# Side-chain substitutions in a minibinder for an oyster lectin domain

The target was a C-type lectin domain-containing protein from Ostreidae.

Target sequence: MDSPWYLLLVLTVALVQPTSGGHCQNGWAQFKSNCYYFSSIDATFKDAMISCISIGANLLEFHNKREEAWVDLQIKHRGYAKGVWLGYSDIQKEGHYVTMSNAEDLGYQNWHEGEPNDWQKNEHCAAIHFQKAGWVDYHCTAKYNYICKK

Starting binder sequence: NLAEDEAQVLKIINRLIRKLKKSDSPDDKKILMLLKDTKARYIRAGSTESNLARFARNIAILIQIFGIDAEESDIKWLNEYLERADAAAAQ

Structure prediction before any mutation:
Amino acid sequence: MDSPWYLLLVLTVALVQPTSGGHCQNGWAQFKSNCYYFSSIDATFKDAMISCISIGANLLEFHNKREEAWVDLQIKHRGYAKGVWLGYSDIQKEGHYVTMSNAEDLGYQNWHEGEPNDWQKNEHCAAIHFQKAGWVDYHCTAKYNYICKK
Amino acid sequence: NLAEDEAQVLKIINRLIRKLKKSDSPDDKKILMLLKDTKARYIRAGSTESNLARFARNIAILIQIFGIDAEESDIKWLNEYLERADAAAAQ
């Protein structure tokens, strides 16, 4: 059966290429113009930073609430269980959180009520913790999943 | 005064780069790449008070996060400079 209909269906699919221009490399997820690598392992804050830099990215910093909502769905889907590092720290100056990418003040923030917790002065690294709404500060030596963004 | 502060911050990061170049540690090689990238980003951004303050803070953060064995005088200078820069920005 020499069906020209099958050829038309193949050509129709080829001509209607998804213009969803995934510019992200294989293994990375896309949200708007950014690419995200979701770790399969836990790491300390330091090792998470090294891992992201090694692949040409930065530890995740949120632009806005919409980006965080999308990430929250992704980490839930992937079965992340403990917490996720965020690229923010006050290690240089207590109470003054800045981005790890270039030491800027934070724009968008979503700290859990009462966080960052100034009472525990040895917690200098920001994370999402799955039993609390919003961000918490943690010991930088804890091991959590991490997300690299480029 | 910007030029004098810039010269000092550049001296500090160059000392760190030279120290890490002597290390065989794989982690130190990655930290070295990060220091070089941080310096390159500052140079592309240009010499302004705001850019220099962020550059200096980034260096201080990297020293503390990675435990880089920096000279105590350099750490002291960075902290004093950052206090001045923060005070100036608050005005």

All structures and outcomes here were predicted by computer, and none was tested by experiment.

## Step 1: Phe66Arg

We begin on the binder's third helix, where Phe66 rested against target Lys46, Met49 and Ile50. The Phe66Arg substitution severely compromised predicted affinity, so the starting design remained the running best. Arginine still reached Lys46 and Ile50, but lost Met49 and put its positive charge near that of Lys46. Repulsion and poorer hydrophobic packing probably both contributed.

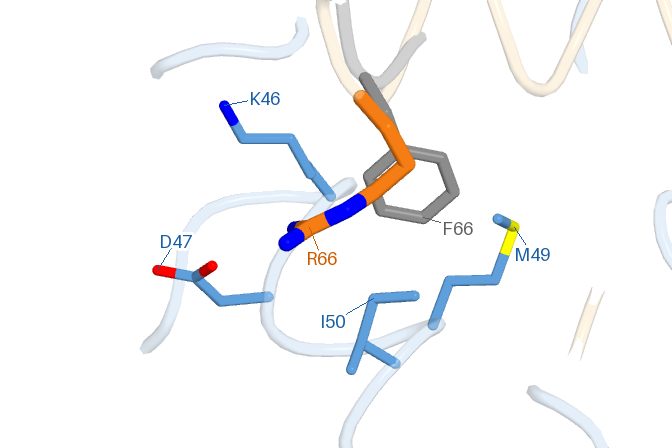
Phe66Arg, with the old side chain in gray, the new one in orange, and target Lys46, Asp47, Met49 and Ile50 in blue. In every panel, a dashed line is a polar contact in that particular model; some don't hold up in repeat predictions, and the text doesn't count them.

## Step 2: Gln64Thr

On the same helix, Gln64 touched target Ile91 and hydrogen-bonded to its backbone. Against the running best, the Gln64Thr variant roughly tied on predicted affinity and was set aside. The shorter threonine kept the contact without the hydrogen bond, which suggested that the bond added little.

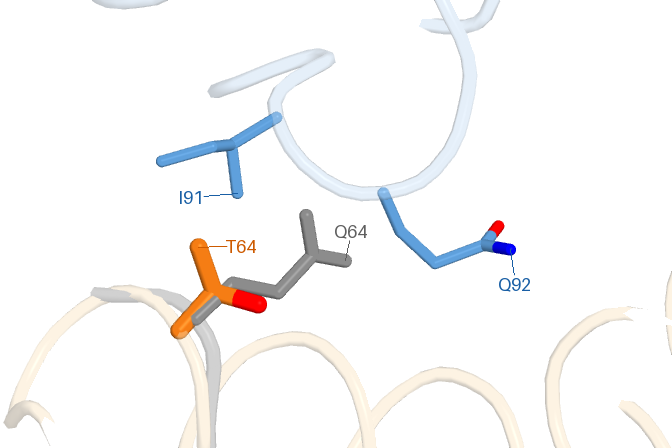
Gln64Thr beside target Ile91 and Gln92.

## Step 3: Glu83Asp

Over on the binder's fourth helix, Glu83 only grazed target Lys93. The Glu83Asp variant's modelled binding paralleled that of the running best, which stayed in place. Aspartate kept the charge but made no lasting contact with the target. There had apparently been little to lose.

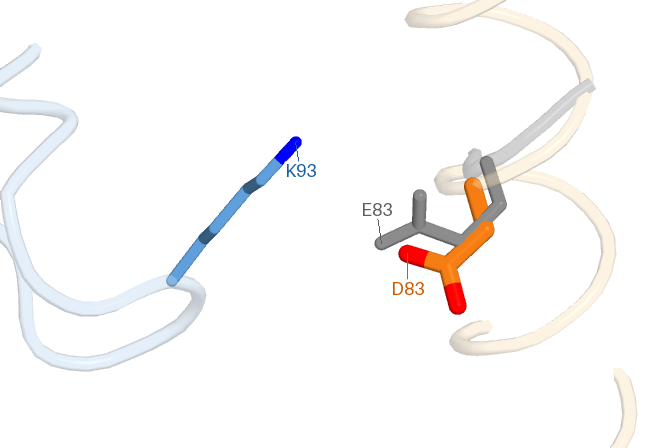
Glu83Asp near target Lys93.

## Step 4: Leu82Tyr

Next door, binder Leu82 lay against target Gln92. For Leu82Tyr, the predicted consequence was a loss in binding, and leucine stayed. Tyrosine still touched Gln92, while the hydrogen bond from binder Arg57 to Gln92 disappeared. The larger ring may have crowded this corner of the interface.

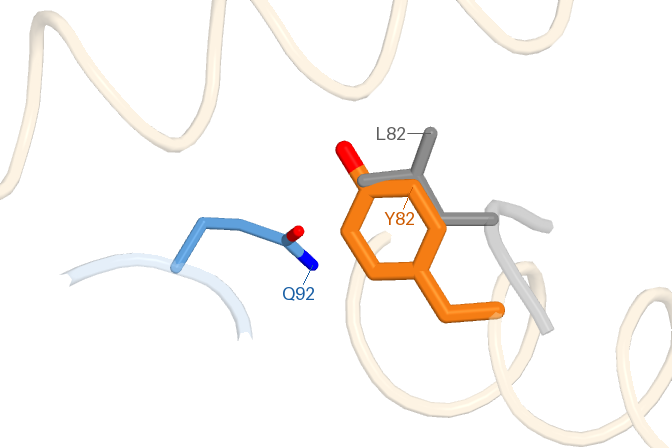
Leu82Tyr beside target Gln92.

## Step 5: Leu82Ser

What about a small, polar replacement for that leucine against target Gln92? Computationally, the binder carrying Leu82Ser bound comparably to the running best and was not kept. Serine and binder Asn79 both hydrogen-bonded to Gln92, and binder Ala60 came into contact with it. The Arg57 bond vanished here too, so either the new contacts compensated, or tyrosine's trouble had been its bulk.

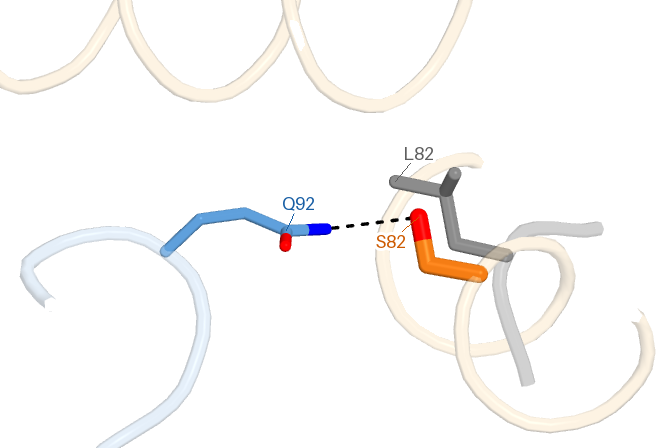
Leu82Ser beside target Gln92.

## Step 6: Arg54Ala

Back on the binder's third helix, Arg54 leaned on target Ala103 and Glu104. The Arg54Ala substitution spared predicted affinity, leaving the running best unchanged. Alanine merely brushed target Asn102 and Ala103, while binder Arg57 picked up target His96. The long side chain therefore seemed dispensable.

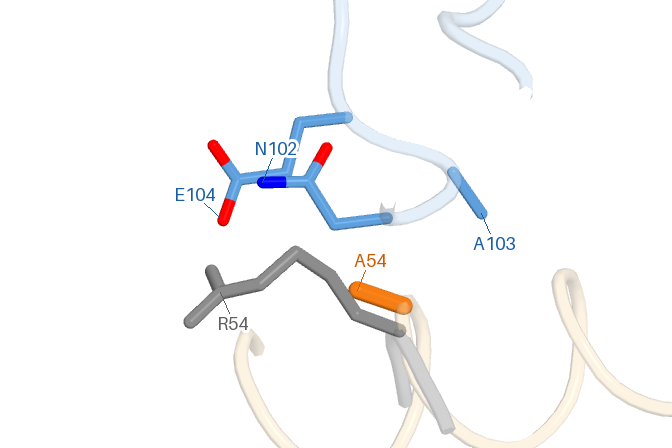
Arg54Ala with target Asn102, Ala103 and Glu104.

## Step 7: Arg54Lys

The same arginine, beside target Ala103 and Glu104, next became lysine, preserving the charge. Against the running best, Arg54Lys came out about even on computed affinity and was not carried forward. Lysine formed a salt bridge with Glu104. Such pairs often gain little, because both charges must give up favorable interactions with water, and that may have applied here.

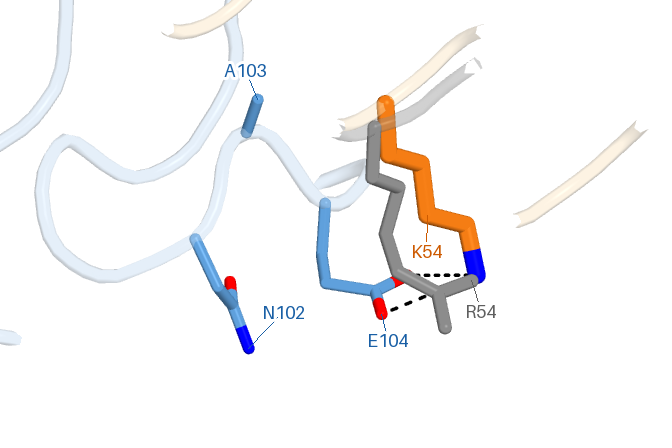
Arg54Lys with target Asn102, Ala103 and Glu104.

## Step 8: Arg41His

On the binder's second helix, Arg41 hydrogen-bonded to the backbone of target Ser101. The Arg41His variant's predicted binding was on a par with the running best, so arginine stayed. Histidine held no stable contact with the target, implying that this hydrogen bond was also optional.

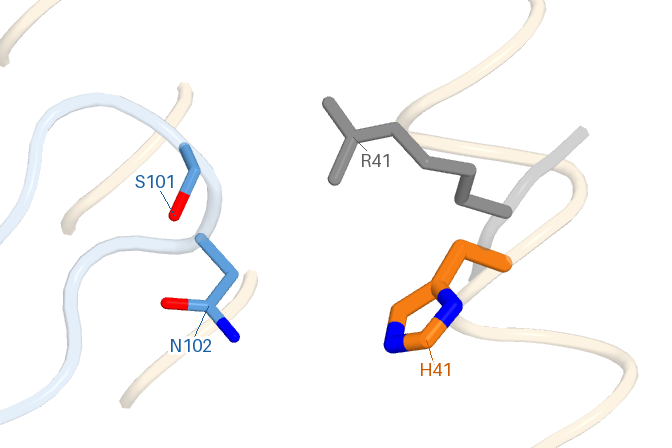
Arg41His near target Ser101 and Asn102.

## Step 9: Arg57Gln

Arg57, on the binder's third helix, hydrogen-bonded to target Gln92 and stretched along Gln92, Val98 and Ala103. The computed effect of Arg57Gln on complex formation was a loss, and it was dropped. Glutamine preserved both interactions with Gln92 but no longer reached Val98 or Ala103. Arginine's length, and perhaps its charge, evidently offered more than the hydrogen bond alone.

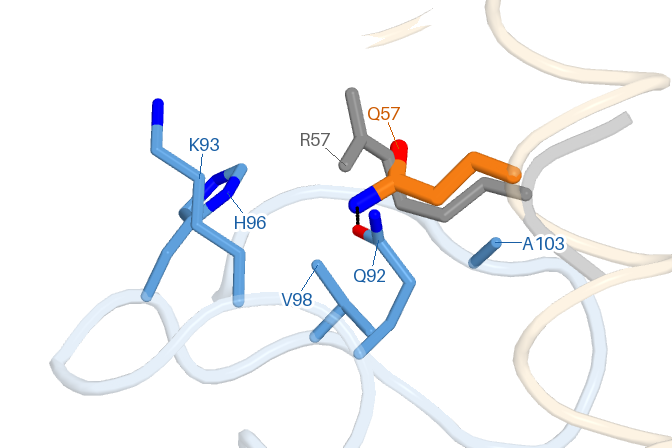
Arg57Gln among target Gln92, His96, Val98 and Ala103.

## Step 10: Ile61Tyr

One turn along, binder Ile61 nestled against target Ile91, Gln92 and Met100. Computationally, the binder carrying Ile61Tyr bound less well than the running best and was discarded. Tyrosine touched target Val98, Met100 and Ala103 and hydrogen-bonded to the Met100 backbone, but left Ile91 and Gln92. The new contacts probably could not replace the fit of the compact, branched isoleucine.

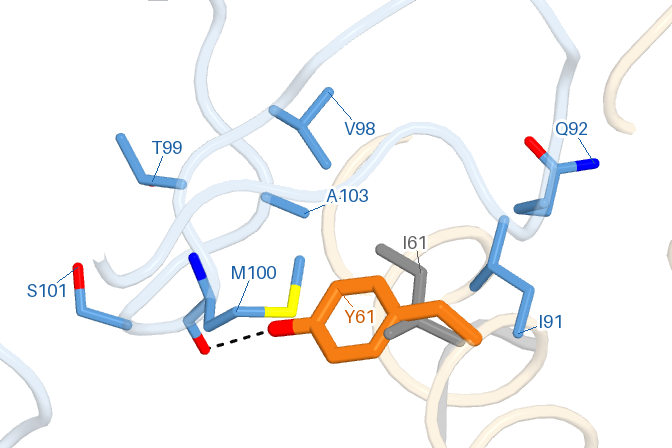
Ile61Tyr among target Ile91, Gln92, Val98, Met100 and Ala103.

## Step 11: Phe66Leu

This step returned to binder Phe66, whose ring lay against target Lys46, Met49 and Ile50. The Phe66Leu substitution boosted predicted affinity, and the variant became the running best. Leucine retained Met49 and Ile50, and its backbone formed a hydrogen bond with Lys46. A smaller hydrophobic side chain plausibly let the helix settle more comfortably, without the repulsion that arginine had introduced.

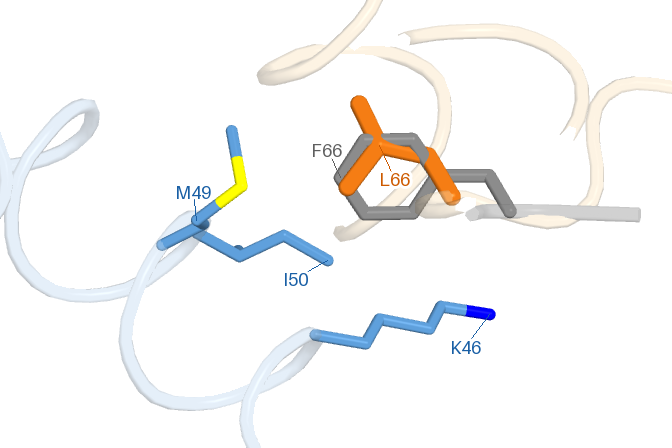
Phe66Leu with target Lys46, Met49 and Ile50.

## Step 12: Asn58Tyr

With Leu66 in place, Asn58 on the binder's third helix contacted target Asn102 and Ala103. Against the running best, the Asn58Tyr variant essentially tied on modelled affinity and was set aside. Tyrosine spread across target Met100 through Ala103 and hydrogen-bonded to the Met100 backbone, while binder Gln64 lost its bond to target Ile91. The contacts did not clearly explain why wider coverage brought no benefit.

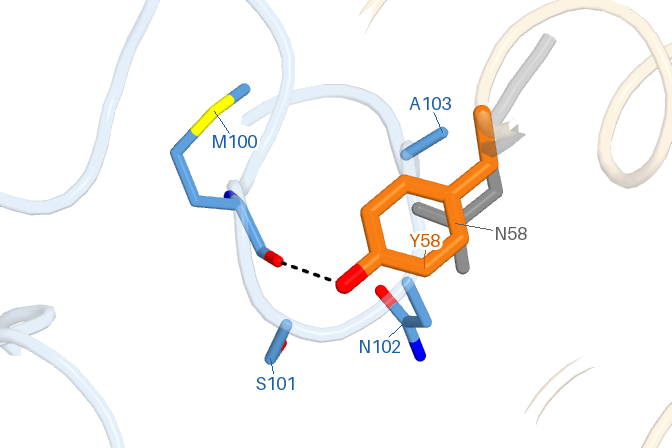
Asn58Tyr alongside target Met100, Ser101, Asn102 and Ala103.

## Step 13: Lys30Val

Lys30, on the binder's second helix, touched target Ser54 at this stage. In predicted binding, the Lys30Val variant outperformed the running best and took its place. Valine met target Ile50 and Ile53 as well as Ser54, and binder Ile31 also reached Ile50. A short, nonpolar side chain likely suited those target isoleucines better than a flexible, charged one.

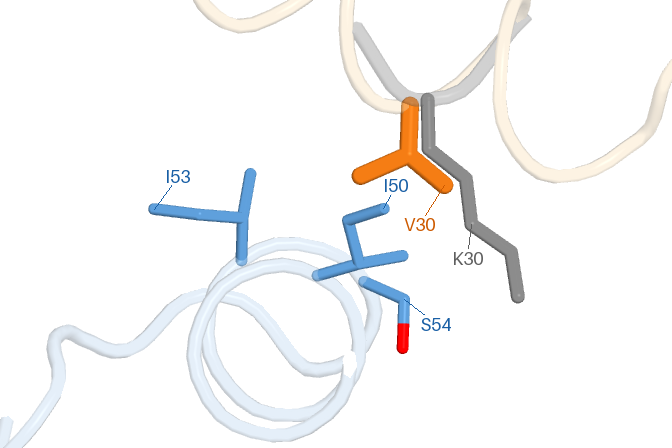
Lys30Val with target Ile50, Ile53 and Ser54.

## Step 14: Asp37Lys

The binder now carried Val30 and Leu66. Further along its second helix, Asp37 had no persistent partner on the target. Reversing the charge with Asp37Lys made no appreciable difference to predicted binding, and aspartate stayed. Lysine found no partner either, so the position was presumably too remote to matter.

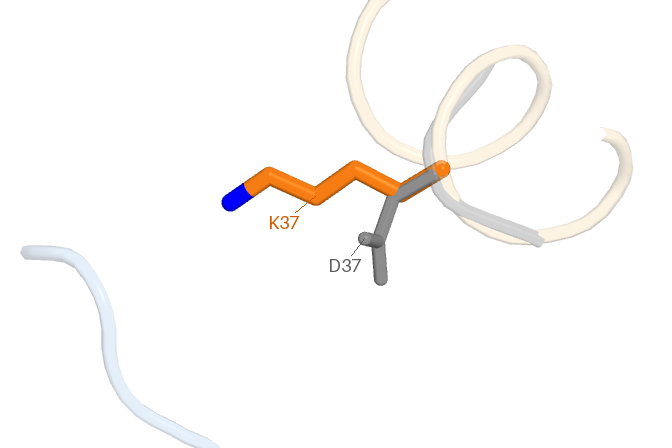
Asp37Lys, with no target residue close enough to be drawn.

## Step 15: Asp27Phe

Asp27, on the same binder helix, touched target Ile50 and sat near the like charge of target Asp47. Computationally, the binder carrying Asp27Phe bound less favorably than the running best and was dropped. Phenylalanine removed the charge and still touched Ile50, but binder Ile31 lost Ile50 and binder Leu66 lost its packing against target Lys46. The ring may have disturbed its neighbors enough to outweigh any electrostatic relief.

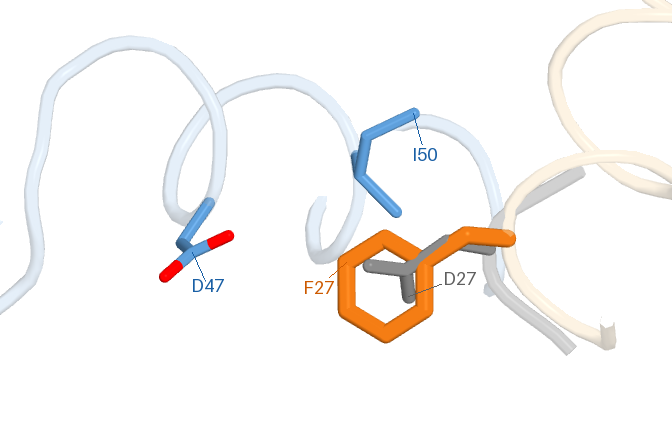
Asp27Phe beside target Asp47 and Ile50.

## Step 16: Arg41Lys

Binder Arg41 still hydrogen-bonded to the backbone of target Ser101. The Arg41Lys substitution left predicted affinity about the same and was not adopted. Lysine only skimmed Ser101. As with histidine, losing the bond seemed to cost little.

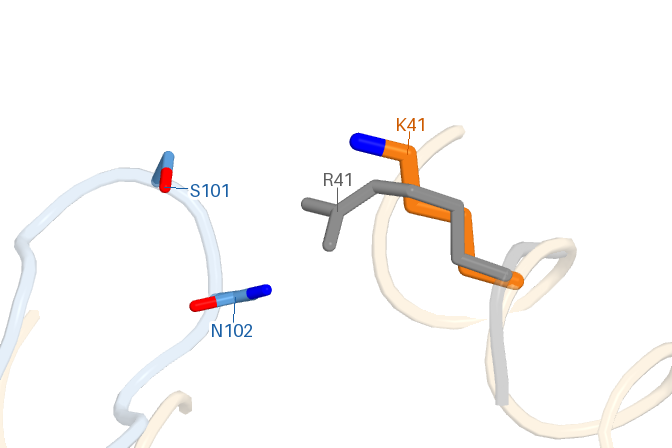
Arg41Lys near target Ser101 and Asn102.

## Lys30Val + Phe66Leu

The best design overall carried Lys30Val + Phe66Leu, and its predicted binding was far better than that of the starting design.

Final binder sequence: NLAEDEAQVLKIINRLIRKLKKSDSPDDKVILMLLKDTKARYIRAGSTESNLARFARNIAILIQILGIDAEESDIKWLNEYLERADAAAAQ

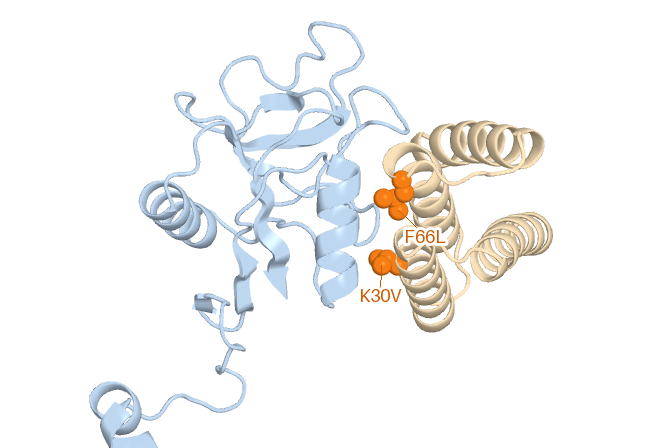
The whole final complex, with the target in pale blue, the binder in pale orange, and the Lys30Val + Phe66Leu side chains as orange spheres.

So what did this target want? The predictions favored modestly sized hydrophobic side chains against the target helix bearing Met49, Ile50 and Ile53. On the binder, that meant valine at 30 and leucine at 66, with Ile31 and Leu34 contacting the same helix and Ile65 bridging target Phe45 and Ile91.

Against the target loop running from Ile91 to Glu104, they favored the binder's long Arg57 over glutamine and its compact Ile61 over tyrosine. Binder position 82 accepted leucine or serine. Binder Asp86 formed a salt bridge with target Lys93, although no step tested its importance. Positions 37, 41, 54, 58, 64 and 83 of the binder tolerated the substitutions tried, and an extra hydrogen bond or salt bridge was no guarantee of a predicted gain.

Finally, the predictions argued against positive charge at binder position 66, beside target Lys46, and against bulky aromatic rings at binder positions 27, 61 and 82.